# Editing an antibody Fv against a VOC family protein

The target is a VOC family protein from the Terrabacteria group, possibly one domain of it: MQVMAMLPAADVGRAKDWYHRMLDLTPVEETENGDAWFETGGTKFLVYGSAFAGANQATAASVAVDDFEATISVLKSRGATFEDYDFGDELRTVDGVFTTPEGDMVAWLKDSEGNILAIMKPA

The starting antibody Fv is: VH: QVQLVQSGAEVKKPGASVKVSCKAFGYTFGILFIHWVRQAPGQGLEWVGWIILQLRYKRYAQKFQGRVTMTRDTSISTAYMELSRLRSDDTAVYYCARSEILLPYILDSWGQGTMVTVSS VL: DIQMTQSPSSVSASVGDRVTIACQASQYIKNELNWYQQRPGKAPQLLIYAASNLQSGVPSRFSGSGSGTDFTLTINSLQPEDFATYYCQQGYSSSPTFGGGTKLEIK

Predicted complex (target, then binder):
Amino acid sequence: MQVMAMLPAADVGRAKDWYHRMLDLTPVEETENGDAWFETGGTKFLVYGSAFAGANQATAASVAVDDFEATISVLKSRGATFEDYDFGDELRTVDGVFTTPEGDMVAWLKDSEGNILAIMKPA
Amino acid sequence: QVQLVQSGAEVKKPGASVKVSCKAFGYTFGILFIHWVRQAPGQGLEWVGWIILQLRYKRYAQKFQGRVTMTRDTSISTAYMELSRLRSDDTAVYYCARSEILLPYILDSWGQGTMVTVSS
Amino acid sequence: DIQMTQSPSSVSASVGDRVTIACQASQYIKNELNWYQQRPGKAPQLLIYAASNLQSGVPSRFSGSGSGTDFTLTINSLQPEDFATYYCQQGYSSSPTFGGGTKLEIK
């Protein structure tokens, strides 16, 4: 059984543009309602119309990457702004990056609809 | 949504160790703290510590430093808590619970609990 | 550690009643206070987070309020399934702590 992320959008068209520009993703399927299925790394996720877009304060989806620095650099060159957090010892970013004592690296950004995405490289 | 399923009840003698597992099923797209919280019979809740399921970062409550070890196996989405040098007052139900890393102490899903009985 | 004091420790009430449970922190915790319900023999379940936000699926008869050090959980029009123990928990410090619990019993 495989579970897929469902990302709400106030404007699905704007979201499709954001995912194309930022992540080089084009929908693999679009529904009659204009919702968009995306696929990356063998995993699918849906972007769908919802009045509740932008309300989620948690990480909506996470993407593990092989080359963290290269990924962050590419996203910055495309105009991404990474979120800064300071929850004390639990989580503190430096220039948008949380690095654990074990060498894990995580960065967070919002898509056009306010969904929080994590880019991560476990140690 | 996310379901946490724990390993079965354990009966141990003083001085032994116990290792409890917590498997996360279903929707796991966030980065999760797996907290361990225990409850002695008829008592309240006591936080033991956390480990991040997708990472290796962990923190233990001061009371348990030196006796608790938390680990995880990302390939099976499972966290573990091991408590050593068991005493009779370690008898409790041990719960795992999760929070998302950006909301670190909002424990929004709980496992069913694992009874650990320490008796001679 | 931040100590969390709940009152009362127990309360007897009837179906349809309104019940208010208090929780006091030993120091300022902003609004970082969560409420959990624990039915007999079951794991705790999140009811309210950040003092006043209902968790998804929680009936609207539950509400929370407060900030700083003084917090309340209110249950309007009690139902049979509401007879349980309720815990507050602070998430402000890096060592979260729980209140001692309030047992709500059928009168």

The site combines target strands bearing Phe98, Val106, Trp108, Ile116 and Met120 with loops near Val3, Thr59 and Glu90. The starting antibody reaches it through the three heavy-chain CDR loops. Antibody residues are labelled heavy or light, and numbering is sequential along each chain. All structures and outcomes here are computed, with each edit judged at a predicted interface rather than measured.

## Trial 1: heavy p.Leu55Phe

Heavy p.Leu55Phe is predicted to bind better than the starting design. In CDR-H2, leucine lies against target Asp104, Val106 and Pro122. Phenylalanine keeps these neighbours and also reaches target Met120, so the larger ring probably covers this mostly nonpolar patch more fully. Although heavy Arg56 loses its backbone hydrogen bond to target Asp104, the edit is carried forward.

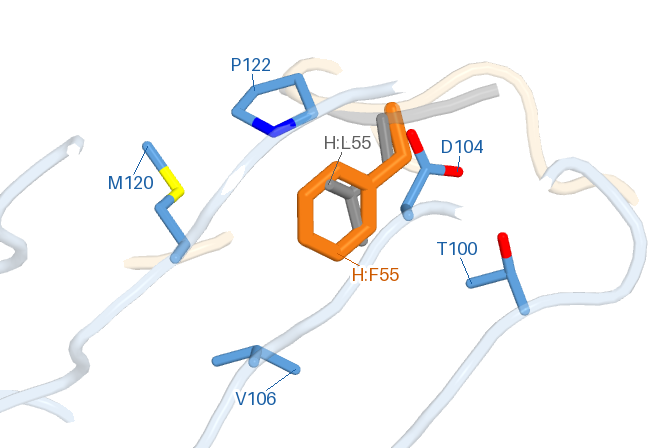
Heavy p.Leu55Phe beside target Asp104, Val106, Met120 and Pro122, with the old side chain gray, the new one orange and target residues blue. These views use one predicted model apiece and draw its polar contacts as dashes; the description keeps to bonds found in a majority of the models.

## Trial 2: heavy p.Gly26Ile and p.Glu100Arg

Heavy p.Gly26Ile with p.Glu100Arg ranks far lower than the best design so far. Beforehand, heavy Gly26 only grazes target Val3, while heavy Glu100 in CDR-H3 hydrogen-bonds to the backbone and side chain of target Thr59. The variant cannot be placed reliably and is dropped. Arginine cannot accept hydrogen bonds as glutamate does, a plausible cause, though the glycine edit may contribute.

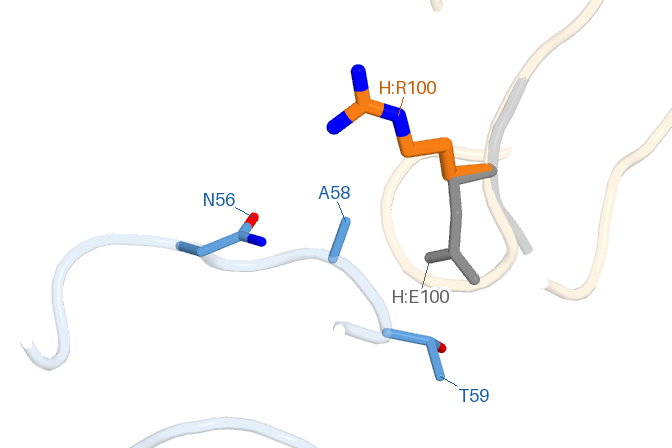
Heavy p.Glu100Arg, laid onto the earlier design's pose, near target Asn56, Ala58 and Thr59.

## Trial 3: heavy p.Phe29Asn and p.Phe33Val

The pair heavy p.Phe29Asn and p.Phe33Val, both in CDR-H1, is favored by the calculation. Heavy Phe29 rests on target Val3, Met4 and Ala5. Asparagine instead sits against target Ala5, Ala60 and Ala61, adding a hydrogen bond to the Ala60 backbone and keeping the backbone bonds to target Ser62. A small amide may suit this exposed main chain.

Heavy Val33 gives up the old ring's faint touch on target Leu91. Both edits are kept, and this trial does not separate their effects.

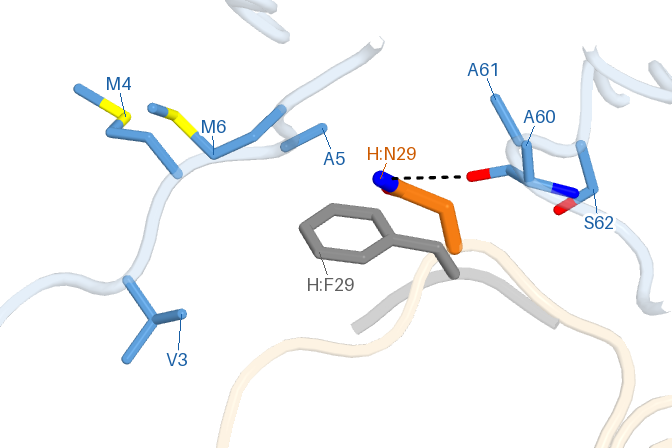
Heavy p.Phe29Asn among target Val3, Met4, Ala5, Ala60, Ala61 and Ser62.

## Trial 4: heavy p.Tyr27Phe and p.Leu102Asn

Together, heavy p.Tyr27Phe and p.Leu102Asn are predicted to destabilize the complex greatly. Heavy position 27 keeps its contacts. Heavy Leu102 nestles against target Ala58, Tyr85, Trp108 and Ile116, whereas asparagine leaves Ala58 and Ile116 and hydrogen-bonds to target Gln57, Thr59 and Tyr85. Meanwhile, heavy Glu100 loses its hold on target Thr59. The new polar bonds apparently fail to repay these losses, and neither edit is kept.

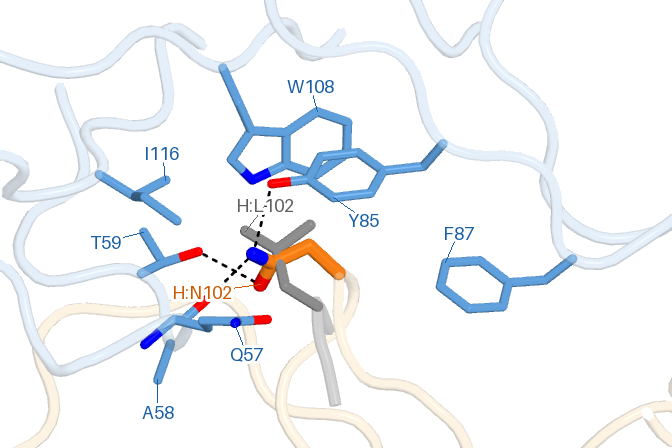
Heavy p.Leu102Asn with target Gln57, Thr59, Tyr85, Trp108 and Ile116.

## Trial 5: heavy p.Asn29Phe and p.Phe55Leu

Heavy p.Asn29Phe and p.Phe55Leu restore two starting residues, and the result ranks lower. Heavy position 29 loses its hydrogen bond to target Ala60, and heavy position 55 no longer reaches target Met120 or Pro122. Heavy Arg56 regains its bond to target Asp104, seemingly too little compensation. The best design so far stands.

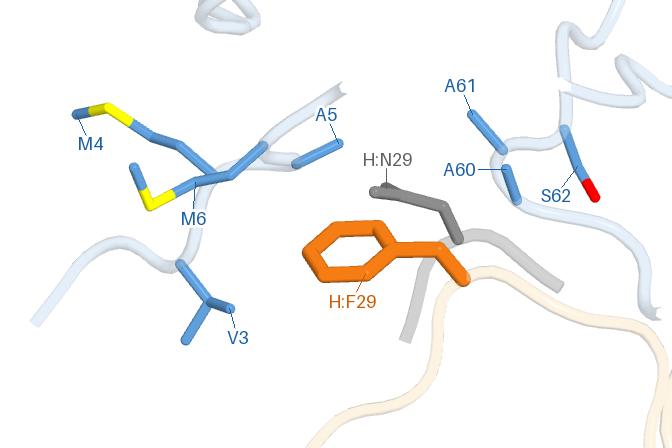
Heavy p.Asn29Phe near target Val3, Met4, Ala5, Ala60 and Ser62.

## Trial 6: heavy p.Gly30Asp, p.Leu102Ile and p.Tyr105Phe

With heavy p.Gly30Asp, p.Leu102Ile and p.Tyr105Phe, the antibody is predicted to bind worse. Heavy Asp30, like the glycine, only skims target Thr59 and Ser62. Heavy Ile102 keeps leucine's partners and adds target Phe87, and heavy Phe105 meets target Leu91. However, heavy Asn29 loses packing against target Ala5 and Ala60, and heavy Phe55 leaves target Met120. Local gains may thus be offset elsewhere. All three edits are discarded.

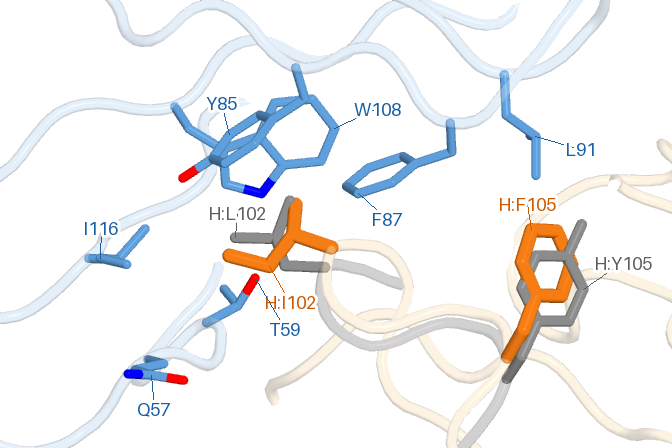
Heavy p.Leu102Ile and p.Tyr105Phe with target Tyr85, Phe87, Leu91, Trp108 and Ile116.

## Trial 7: heavy p.Ile31Leu, p.Tyr57Arg and p.Leu103Ile

The set heavy p.Ile31Leu, p.Tyr57Arg and p.Leu103Ile is strongly disfavored by the calculation. Heavy Leu31 adds contact with target Val106. Heavy Arg57 bonds to the backbone of target Asp89 and Glu90 but abandons tyrosine's contacts with target Phe98 and Pro101. Heavy Ile103, branched nearer its backbone than leucine, pulls back from target Gln57 and Ala58. Either loss of packing could matter, and the set is dropped.

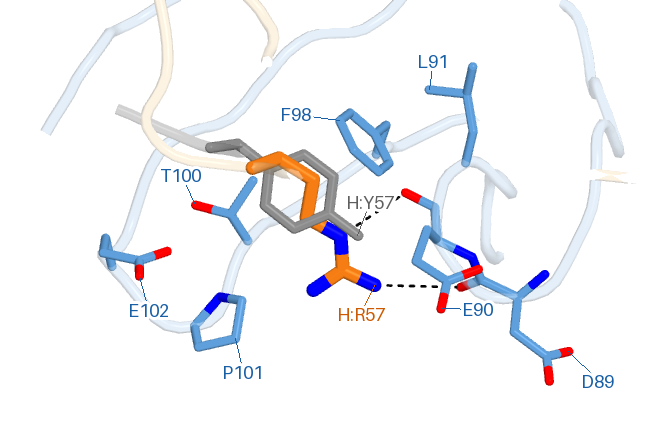
Heavy p.Tyr57Arg beside target Asp89, Glu90, Phe98, Thr100 and Pro101.

## Trial 8: heavy p.Tyr57Leu and p.Pro104Arg, light p.Glu32Tyr

Heavy p.Tyr57Leu and p.Pro104Arg with light p.Glu32Tyr are predicted to stabilize the complex. Heavy Leu57 gives up target Glu90 and Pro101, keeps Phe98 and Thr100, and gains Leu91, a sensible setting for a nonpolar side chain. Heavy Trp50 also meets target Leu91, while the salt bridge between heavy Arg59 and target Glu90 disappears.

Heavy Arg104 leaves target Leu91 but stays on Phe87 and donates a hydrogen bond to the target Asp86 backbone, which proline cannot do. Light position 32 makes no lasting contact before or after. All three edits go forward, with no way to credit one alone.

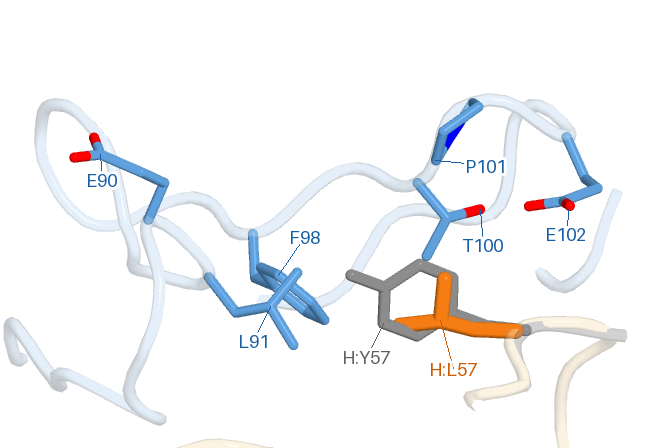
Heavy p.Tyr57Leu among target Glu90, Leu91, Phe98 and Thr100.

## Trial 9: light p.Tyr92Arg

Light p.Tyr92Arg ranks about level with the best design so far. Either side chain at this CDR-L3 position merely brushes target Gly88, so there is probably little to gain or lose. The tyrosine stays.

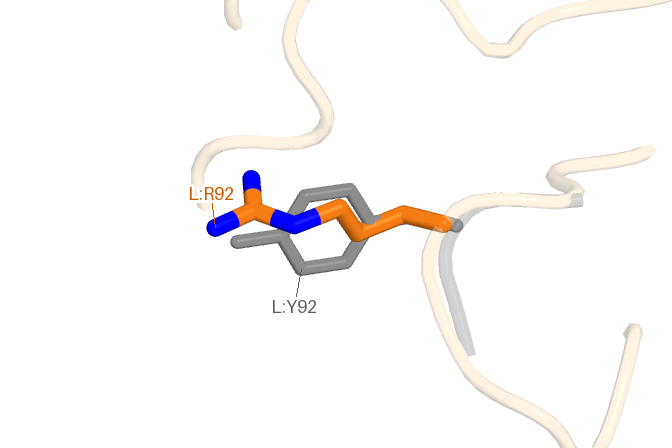
Light p.Tyr92Arg, with no target residue close enough to be drawn.

## Trial 10: heavy p.Phe55Leu and p.Arg104Pro

The double reversion heavy p.Phe55Leu and p.Arg104Pro is predicted to bind far worse. It removes the ring that reaches target Met120 and the arginine that bonds to target Asp86. No trustworthy pose emerges, so the new contacts are unknown. The starting design docks with both restored residues, which suggests that their effect depends on the surrounding sequence. Neither reversion is kept.

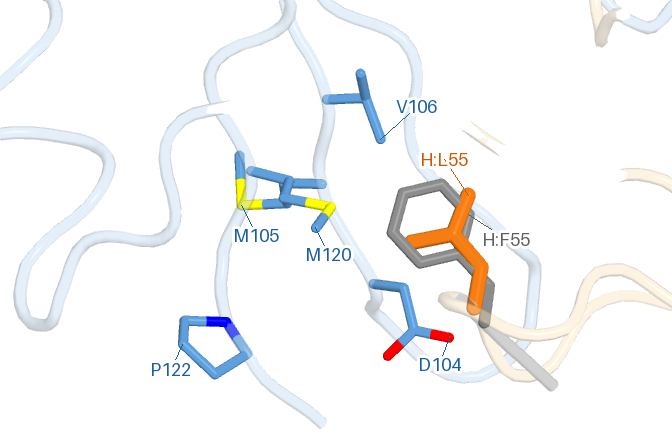
Heavy p.Phe55Leu near target Asp104, Val106, Met120 and Pro122.

## Trial 11: heavy p.Ile31Glu and p.Ile101Leu

The calculation strongly disfavors heavy p.Ile31Glu with p.Ile101Leu. Both isoleucines lean on target Trp108, and heavy Ile101 also touches target Phe87. The variant's position on the target is too uncertain to read contacts from. A charge beside the tryptophan is probably costly, although altered branching at heavy position 101 could also matter. Both isoleucines remain.

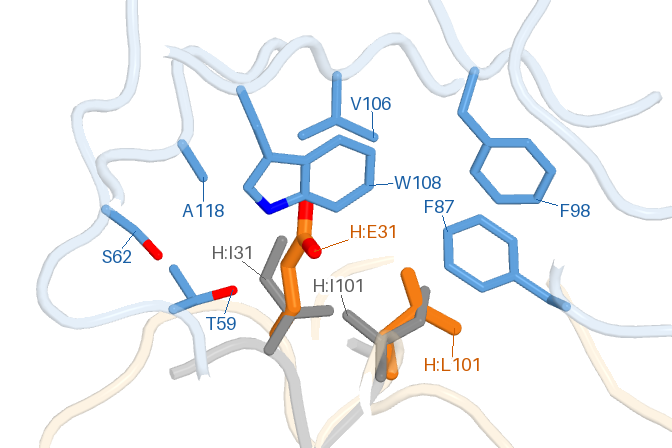
Heavy p.Ile101Leu and p.Ile31Glu, laid onto the earlier design's pose, near target Phe87, Phe98, Val106 and Trp108.

## Trial 12: light p.Ser93Arg

On its own, light p.Ser93Arg ranks far lower. Serine lies at the fringe of target Asp89, and arginine makes only glancing contact with target Phe87, Gly88 and Glu90, forming no salt bridge. Elsewhere, heavy Trp50 and Arg59 lose target Leu91, and heavy Ile101 shifts from target Phe87 to Leu91. The bulky side chain may disturb how this target loop sits against the heavy chain. Serine is retained.

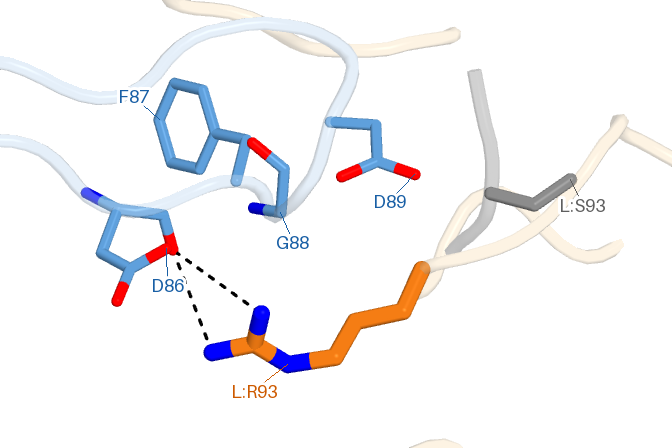
Light p.Ser93Arg beside target Asp86, Phe87, Gly88 and Asp89.

## Trial 13: heavy p.Asn29Phe

Made alone, heavy p.Asn29Phe is predicted to destabilize the complex. The ring gains contact with target Val3, Met4, Ala5 and Ala61, but the backbone-to-backbone hydrogen bond with target Ser62 is lost. This isolates a preference for asparagine, which stays. Phenylalanine does keep that bond in earlier designs, so its loss is at most a partial explanation.

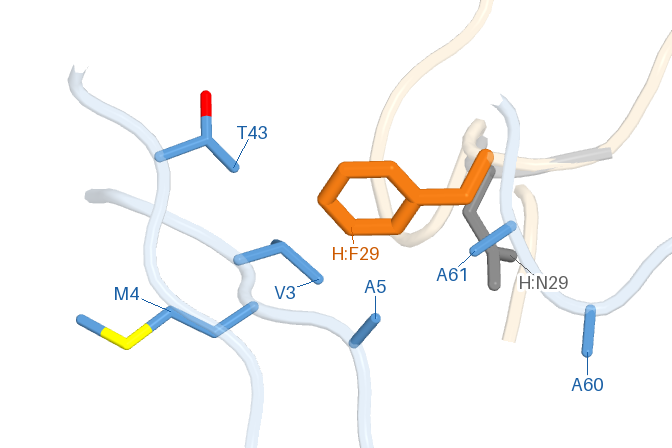
Heavy p.Asn29Phe with target Val3, Met4, Ala5, Ala60 and Ala61.

## Trial 14: heavy p.Leu57Thr, p.Glu100Tyr and p.Arg104Lys

Combining heavy p.Leu57Thr, p.Glu100Tyr and p.Arg104Lys gives a design predicted to bind much worse. The shorter heavy Thr57 no longer reaches target Leu91 or Phe98. Heavy Tyr100 keeps target Ala58 but forfeits the hydrogen bonds to Thr59. Heavy Lys104 preserves the charge yet loses the bond to target Asp86. Each edit removes an interaction, so the cost may be shared, and none is kept.

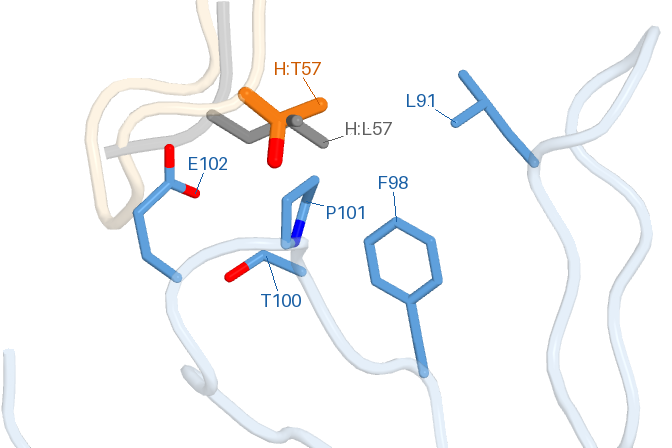
Heavy p.Leu57Thr near target Leu91, Phe98, Thr100 and Glu102.

## Trial 15: heavy p.Leu103Phe

Heavy p.Leu103Phe ranks far lower than the best design so far. Leucine and phenylalanine both lie against target Gln57 and Ala58, so the contacts do not explain the drop. Leucine stays.

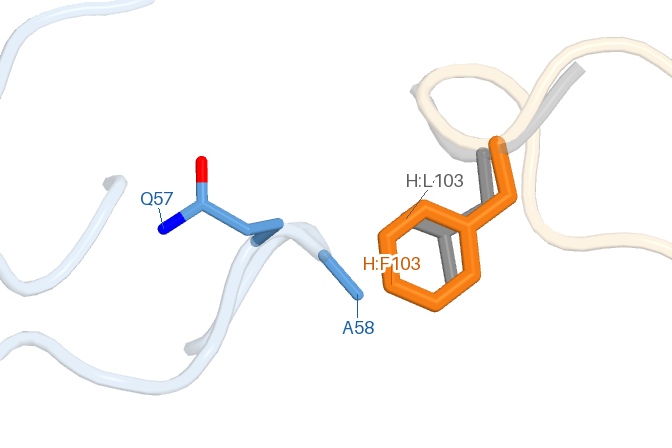
Heavy p.Leu103Phe beside target Gln57 and Ala58.

## The resulting design

The overall best design comes from trial 8: VH: QVQLVQSGAEVKKPGASVKVSCKAFGYTNGILVIHWVRQAPGQGLEWVGWIILQFRLKRYAQKFQGRVTMTRDTSISTAYMELSRLRSDDTAVYYCARSEILLRYILDSWGQGTMVTVSS VL: DIQMTQSPSSVSASVGDRVTIACQASQYIKNYLNWYQQRPGKAPQLLIYAASNLQSGVPSRFSGSGSGTDFTLTINSLQPEDFATYYCQQGYSSSPTFGGGTKLEIK

It carries heavy p.Phe29Asn, p.Phe33Val, p.Leu55Phe, p.Tyr57Leu and p.Pro104Arg, plus light p.Glu32Tyr. It ranks far higher than the start, and its interface is predicted with confidence.

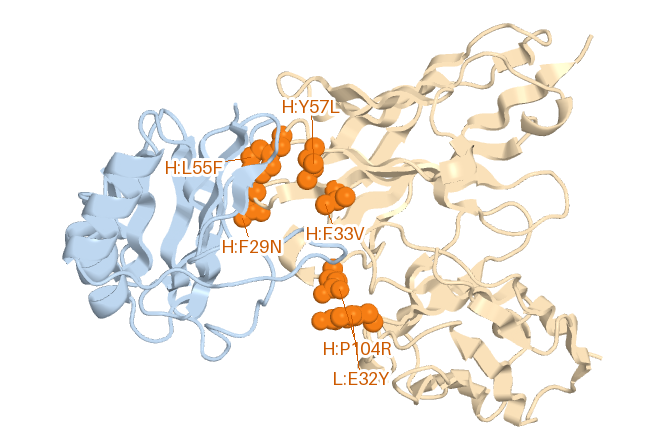
The whole final complex, with the target pale blue, the antibody pale orange and side chains that differ from the start as orange spheres.

## What this target wants from a binder

The predictions favor a heavy-chain interface with a nonpolar centre. Heavy Ile31, Ile101 and Leu102 gather on target Trp108, heavy Leu57 covers target Leu91 and Phe98, and heavy Phe55 spans target Val106, Met120 and Pro122. Around them, hydrogen bonds link heavy Asn29 to target Ser62, heavy Glu100 to target Thr59, heavy Arg104 to target Asp86, and light Ser94 to target Asp89.

Single edits give the clearest preferences: phenylalanine over leucine at heavy 55, asparagine over phenylalanine at heavy 29, leucine over phenylalanine at heavy 103, and serine over arginine at light 93. Support for leucine at heavy 57, glutamate at heavy 100 and arginine at heavy 104 comes only from grouped edits.

With that same caution, the predictions favor keeping charged or polar side chains out of heavy positions 31 and 102, and avoiding edits that gain a local contact while loosening the packing and hydrogen bonds already in place.